# Designing a nanobody against a Caudoviricetes endonuclease

Target, an endonuclease from Caudoviricetes (possibly a single domain): MLELIQDARNREPNCALYLYYIPRESLYYIADHHLKVKMPDGSWKEHLRYIDCFNPSNTYARSLDMFKVDRWQVLTASEAREFYETGNLPL

Starting nanobody, numbered sequentially along the chain: QVQLQESGGGLVQPGGSLRLSCAASGSSVSGNIVGWYRQAPGKQREPVAISSRGGGAAYAEPVKGRFTISRDNAQNKVYLQMNSLKPEDTAVYYCWLLDFDTTDDSWGQGTQVTVSS

This is the structural model for those sequences.
């Protein structure tokens, strides 16, 4: 996940970042990526907080290590807008 | 600063029609996500119609086939055409916009729709 975030930052610095879930073609915006959550074992894990772009009452948090990178992409604001406008991911 | 202002609400008989308008300033309706929510007395605010990818839209089940969201990009406006209105559609209707560059969302002040005999 961190590698995908850095790759998106390299494509377009200083923009809002988005998550794309490939199996459902769903789009979320990343609201917080420095969220630390204390786990039941006493450790702290970094989480992404993300919100459904098309239903903002749907808010989620997931630890960075739980993202299966073959099912998720990180998009820049320009890439997410292009997906919204055209219905297709930019190539 | 984004501002949204709704208009076109009012009192209508069951089976009637209304068209709600939302004028946006400070952000573009073109290229951003727009929608309509409603809140009936004593209920939580709920989505009614939200723009989706590729120029489509998603509708709440109770309004499918009766309501249509549209936009006029040149005038920076969003519309909700409401047909076959029912008493259960009585609510305050809110315009909503999510800006892709900022991820900030914006809400209008609301317009009252009352469907009654």
């Amino acid at each position: 996940m961190l590698e995908l975030i850095q790759d998106a930052r390299n494509r377009e610095p200083n923009c809002a970042l988005y998550l794309y879930y490939i199996p459902r073609e769903s789009l979320y915006y990343i609201a917080d990526h420095h969220l630390k959550v204390k786990m039941p074992d006493g450790s702290w894990k970094e989480h992404l907080r993300y919100i459904d772009c098309f239903n903002p009452s749907n808010t989620y948090a997931r630890s960075l290590d739980m993202f299966k990178v073959d099912r998720w992409q990180v998009l820049t604001a320009s890439e997410a807008r292009e997906f919204y406008e055209t219905g297709n991911l930019p190539l | 600063q984004v501002q949204l202002q709704e208009s076109g609400g009012g009192l209508v008989q069951p089976g009637g029609s209304l068209r709600l308008s939302c004028a946006a300033s400070g952000s573009s309706v073109s290229g951003n996500i727009v929608g309509w929510y409603r809140q009936a007395p004593g209920k939580q605010r709920e989505p009614v119609a939200i723009s989706s990818r590729g120029g489509g839209a998603a509708y709440a089940e109770p309004v499918k086939g009766r309501f249509t969201i549209s936009r006029d990009n040149a005038q920076n406006k969003v519309y909700l055409q409401m047909n076959s209105l029912k008493p259960e559609d009585t609510a305050v209707y809110y315009c909503w916009l999510l800006d892709f560059d900022t991820t900030d969302d914006s809400w209008g002040q609301g317009t009252q729709v009352t469907v009654s005999s």

All structures here are models, so every effect on binding is a prediction, not a measurement.

## Step 1

Q: The starting design is our first reference. What happens with G to K at position 31 in CDR1, where the backbone hydrogen-bonds to target R81?

A: The swap scores far below the reference, and no reliable binding pose emerges. A long, positive side chain may be hard to accommodate beside R81.

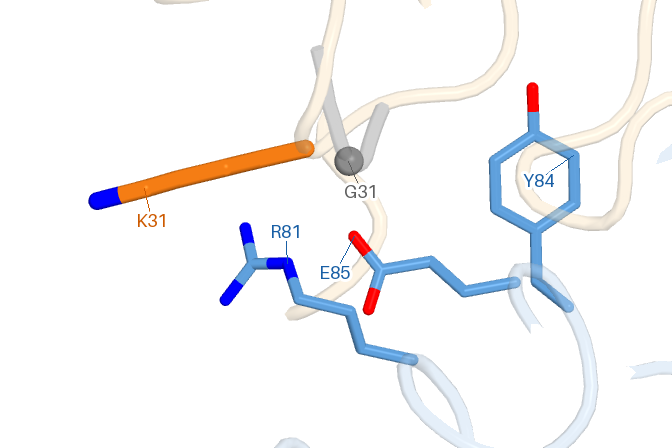
G to K at position 31 near target R81, Y84 and E85, with the old side chain gray, the new one orange and target residues blue. The close-ups each come from a single predicted structure, whose polar contacts are dashed; the discussion ignores those that don't recur across predictions.

## Step 2

Q: Binder R53 in CDR2 forms a salt bridge with target E25, lies against F83, Y84 and G87, and hydrogen-bonds to the G87 backbone. How does R to L at position 53 fare?

A: It ranks far worse, with no dependable placement on the target. Leucine cannot pair with E25, which probably matters here.

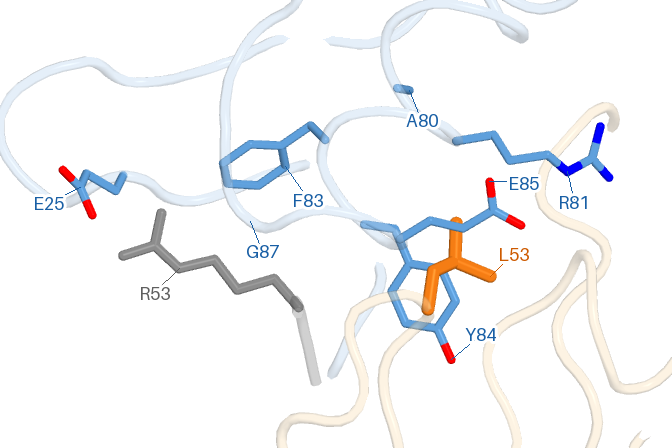
R to L at position 53, with target E25, F83, Y84 and G87.

## Step 3

Q: Back at the glycine that bonds to target R81, what about G to S at position 31?

A: It is predicted to be harmless, but no improvement, so glycine stays. Serine keeps the backbone bond and adds a hydrogen bond to target E85. There seems to be room for a small side chain.

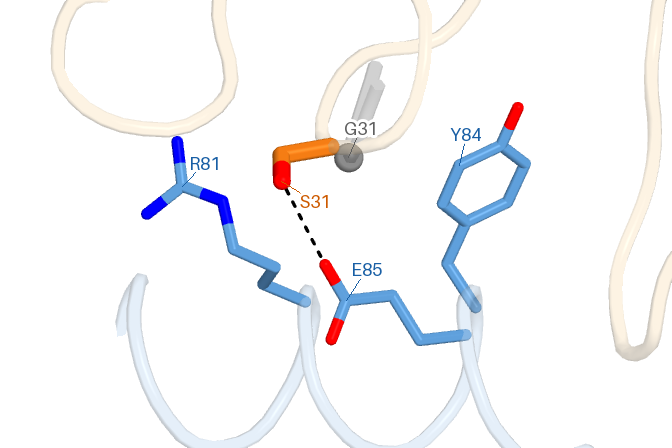
G to S at position 31, with target R81, Y84 and E85.

## Step 4

Q: Binder G55 in CDR2 grazes target Y84 and E85, while W96 in CDR3 rests on target P56. What follows from G to A at position 55 plus W to I at position 96?

A: A large predicted loss, and the pose becomes uncertain. Removing a ring from against the proline or restricting the CDR2 backbone could each be responsible.

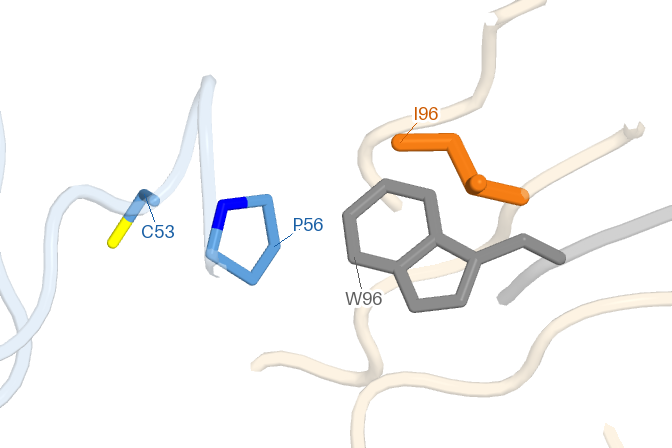
W to I at position 96, with target C53 and P56.

## Step 5

Q: Binder G31 bonds to target R81, and I33, also in CDR1, nestles against target C53, F54 and Y84. How do G to E at position 31 and I to T at position 33 do together?

A: The pair scores far below the reference and yields no convincing complex. Threonine may suit that hydrophobic patch poorly, but the glutamate could equally be at fault.

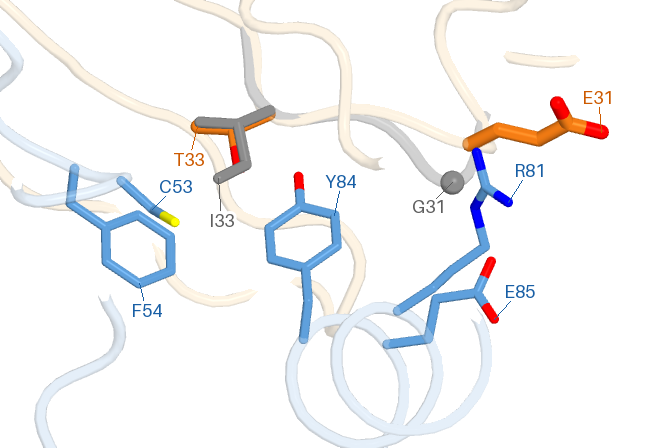
G to E at position 31 and I to T at position 33, with target C53, F54, R81, Y84 and E85.

## Step 6

Q: Binder D99 in CDR3 only brushes target Y18. What does D to E at position 99 do?

A: It ranks far worse, leaving no trustworthy pose. The contacts do not explain this, though aspartate might help shape the loop.

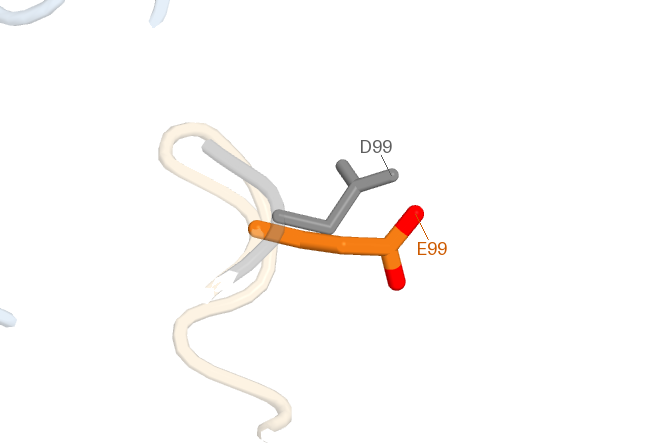
D to E at position 99, with no target residue near enough to draw.

## Step 7

Q: Binder S52 in CDR2 makes faint contact with target F54 and Y84. How does S to N at position 52 compare?

A: It scores level with the reference and is not kept. Asparagine settles against F54, apparently to little effect.

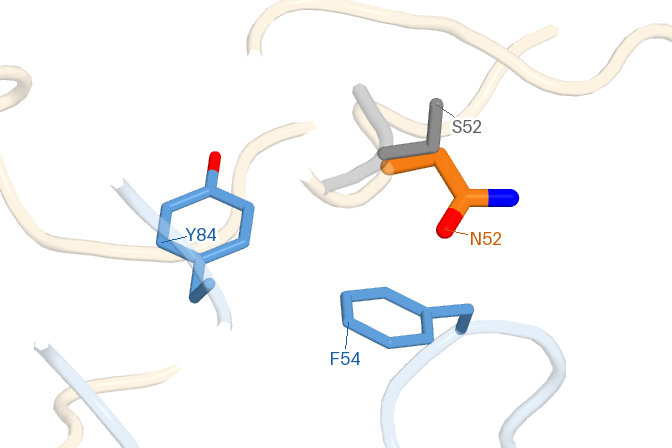
S to N at position 52, with target F54 and Y84.

## Step 8

Q: Binder S51 in CDR2 hydrogen-bonds to target Y84. What comes of S to F at position 51?

A: A predicted gain, and this becomes the reference. F51 bonds to Y84 through its backbone. Binder Y37 gains a hydrogen bond to the target F54 backbone and W96 now meets F54, while binder R71 loses its bond to Y84. The benefit may come indirectly, from how the nanobody sits.

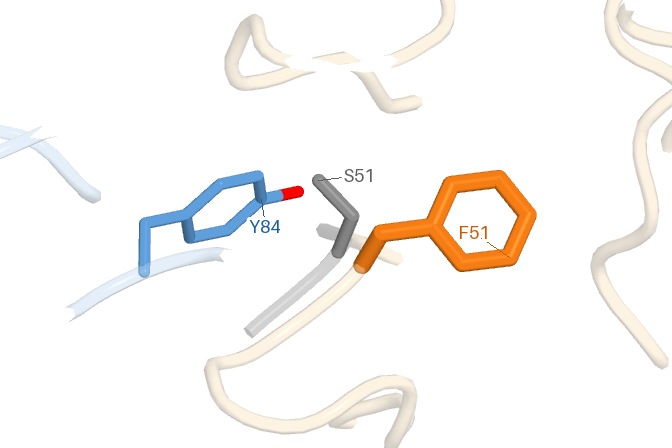
S to F at position 51, with target Y84.

## Step 9

Q: With that backbone bond to target Y84 in place, what about F to W at position 51?

A: This ranks worse, so phenylalanine stays. Tryptophan keeps the bond and leans on Y84, and new links form to target E85 and A16. However, binder N32 loses its bonds to R81 and Y84, and Y37 its bond to F54. The larger ring may displace its neighbors.

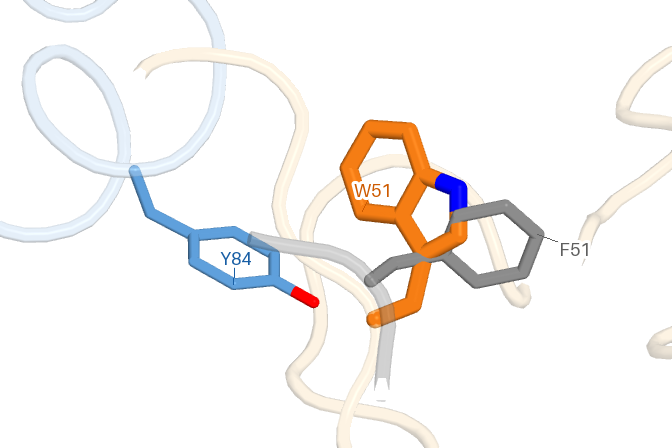
F to W at position 51, with target Y84.

## Step 10

Q: In CDR3, L98 touches target Y29 and C53. Binder F100 sits among target Y18, L27, A80, R81 and Y84, its backbone bonded to Y18. What results from L to A at position 98 with F to R at position 100?

A: The design scores far below the reference. It adopts a different pose, with A98 against target P23 and R100 making no lasting contact. Lost hydrophobic bulk is a likely cause, though neither swap is tested alone.

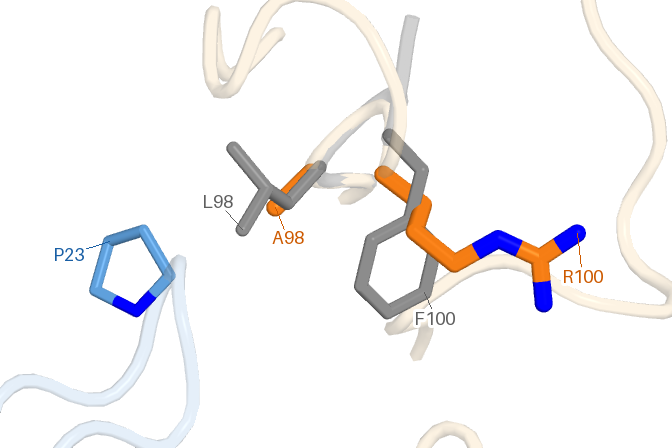
L to A at position 98 and F to R at position 100, with target P23.

## Step 11

Q: Binder R53 pairs with target E25 and lines F83, Y84 and G87. How does R to K at position 53 fare?

A: The ranking is about the same, and arginine stays. Lysine keeps the salt bridge and the packing, without the hydrogen bond to G87. Set beside the leucine result, this suggests that a long, positive side chain is what counts.

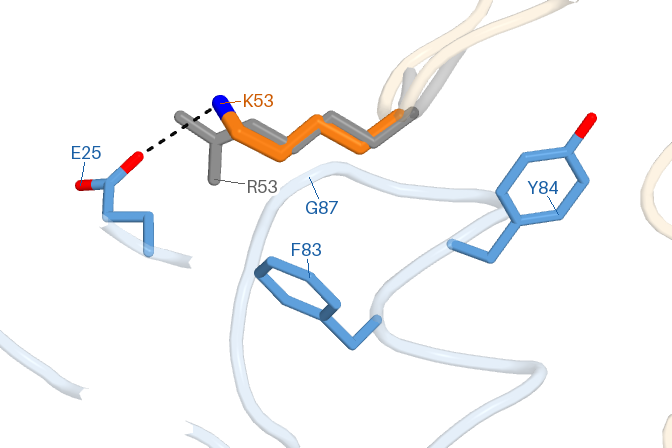
R to K at position 53, with target E25, F83, Y84 and G87.

## Step 12

Q: Binder T103 in CDR3 lies against target Y18 and Y29. What happens with T to G at position 103?

A: It is predicted to be helpful and is carried forward. Glycine only skims A16, Y18 and Y29, but binder D101 gains a backbone-to-backbone bond with target A16. Hydrogen bonds from binder Y37, F51 and R53 drop away. A more flexible loop may fit closer to A16.

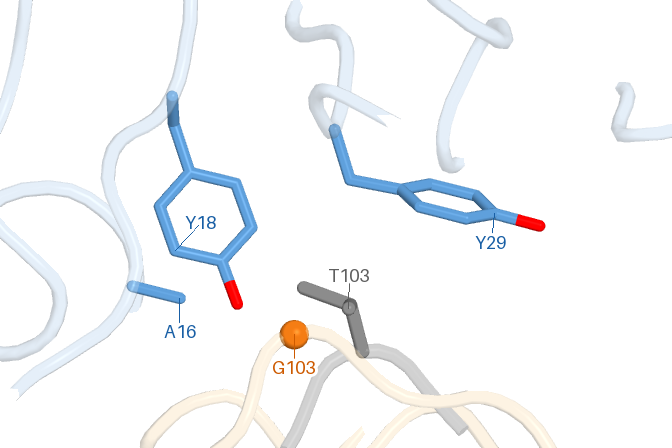
T to G at position 103, with target A16, Y18 and Y29.

## Step 13

Q: Binder S52 still sits at the fringe of target F54 and Y84. What about S to I at position 52?

A: There is no clear predicted change, so serine remains. Like asparagine, isoleucine reaches F54, suggesting a tolerant position with little to offer.

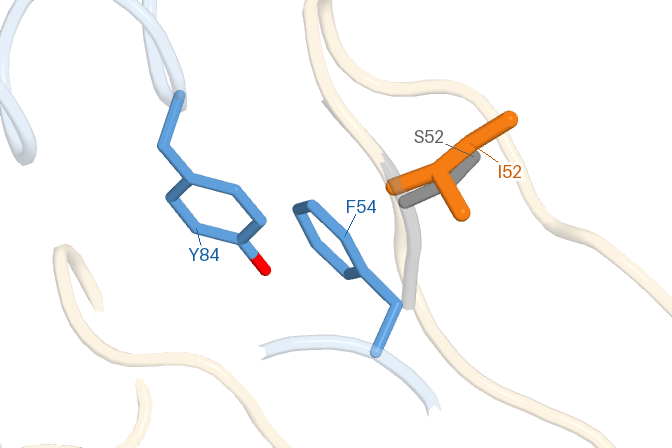
S to I at position 52, with target F54 and Y84.

## Step 14

Q: Binder R53 bridges to target E25, and D99 grazes target Y18. How does R to K at position 53 do alongside D to L at position 99?

A: The pair ranks worse. Both new residues keep the old contacts, but binder N32 loses its bond to target R81 and L98 leaves Y29. Lysine was harmless earlier and position 99 sensitive, so suspicion falls on the leucine, without proof.

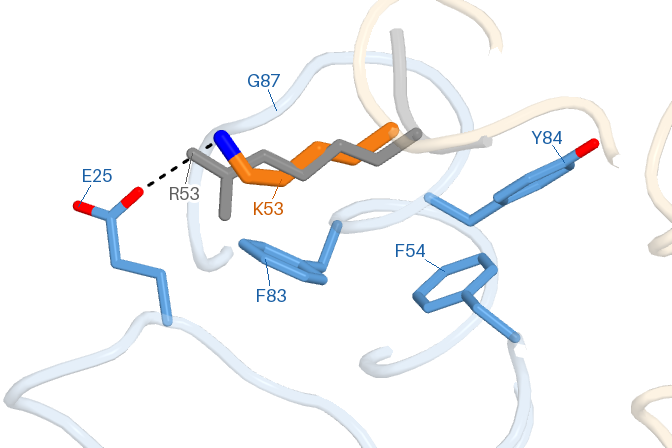
R to K at position 53, with target E25, F54, F83, Y84 and G87.

## Step 15

Q: Binder G31 still bonds to target R81. What does G to S at position 31 do in the present reference?

A: Again it scores about even and is left out. The backbone bond persists, this time without one to E85. Elsewhere, gains such as binder D99 bonding to target Y18 seem to offset losses such as F100 leaving target L27.

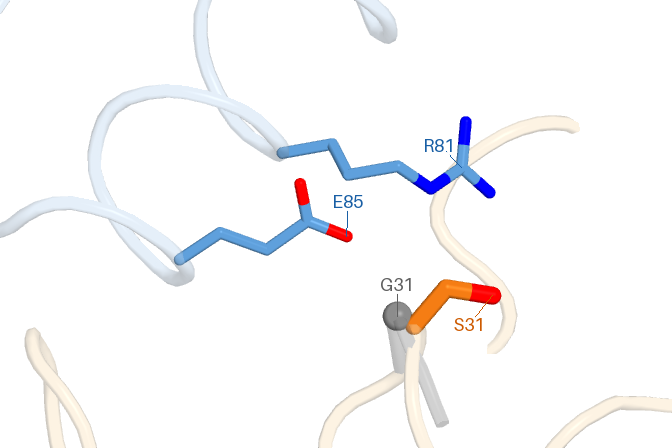
G to S at position 31, with target R81 and E85.

## Step 16

Q: Binder L98 meets target Y29 and C53, and F100 fills the site between target Y18, L27, A80, R81 and Y84. What about L to V at position 98 with F to Y at position 100?

A: These swaps are predicted to be very harmful, and no pose is well supported. Valine may fall short, or the tyrosine hydroxyl may not fit a snug, largely nonpolar site.

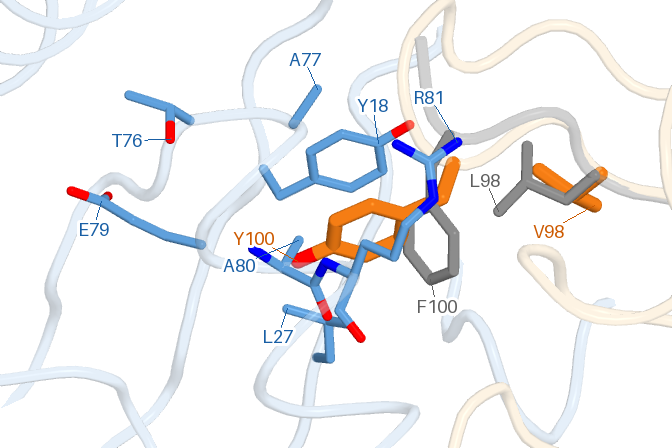
L to V at position 98 and F to Y at position 100, with target Y18, L27, A77, A80 and R81.

## Step 17

Q: Binder R53 pairs with target E25, while D105 in CDR3 hydrogen-bonds to target Y29. What follows from R to K at position 53 with D to F at position 105?

A: The pair scores above the reference and replaces it. K53 keeps the salt bridge, and F105 covers target Y29, I51, C53 and P56. Framework Y37 gains hydrogen bonds to target N55 and S57, although binder N32 loses its bond to Y84 and L98 leaves Y29. A ring on this hydrophobic patch is a plausible reason, since lysine alone changed little earlier, but F105 is never tested by itself.

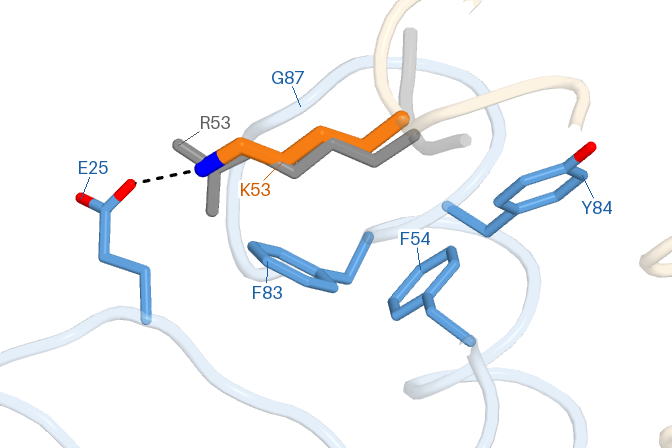
R to K at position 53, with target E25, F54, F83, Y84 and G87.

## Step 18

Q: Binder G31 bonds to target R81, and L98 rests on target C53. How do G to E at position 31 and L to T at position 98 fare?

A: They bring a large predicted loss. E31 keeps the backbone bond, but T98 scarcely reaches C53 and P56, and binder Y37 loses its hold on target S57. Either weaker packing at 98 or the larger side chain at 31 could be the cause.

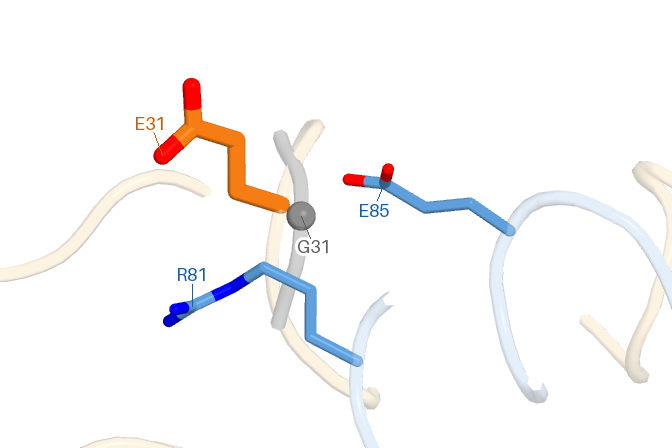
G to E at position 31, with target R81 and E85.

## The best design and what the target wants

The design from step 17 is the best, ranking far better than the start, with a confidently modeled interface. It carries S to F at position 51, R to K at position 53, T to G at position 103 and D to F at position 105.

Its sequence is: QVQLQESGGGLVQPGGSLRLSCAASGSSVSGNIVGWYRQAPGKQREPVAIFSKGGGAAYAEPVKGRFTISRDNAQNKVYLQMNSLKPEDTAVYYCWLLDFDTGDFSWGQGTQVTVSS

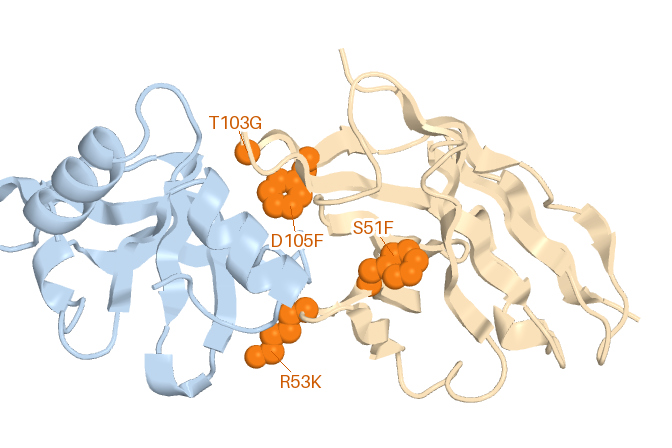
The final complex, with the target pale blue, the binder pale orange and side chains that differ from the start as orange spheres.

The predictions favor hydrophobic coverage of the target. Binder F100 fills the site around Y18, L27 and Y84, while I33, I50, W96, L98 and F105 cover the surface formed by Y29, I51, C53, F54 and P56.

Polar links surround this core. Binder position 53 appears to need lysine or arginine for target E25. Binder G31, N32 and D101 engage target R81, the F51 and G54 backbones bond to Y84, and Y37 bonds to N55 and S57. The models also favor a small residue at binder position 31, phenylalanine at 51, aspartate at 99 and glycine at 103, while 52 is tolerant.

They argue against lysine at binder position 31, leucine at 53, tryptophan at 51 and glutamate at 99. Glutamate at 31 and replacements at 33, 55, 96, 98 or 100 also look risky, though that evidence comes only from paired swaps.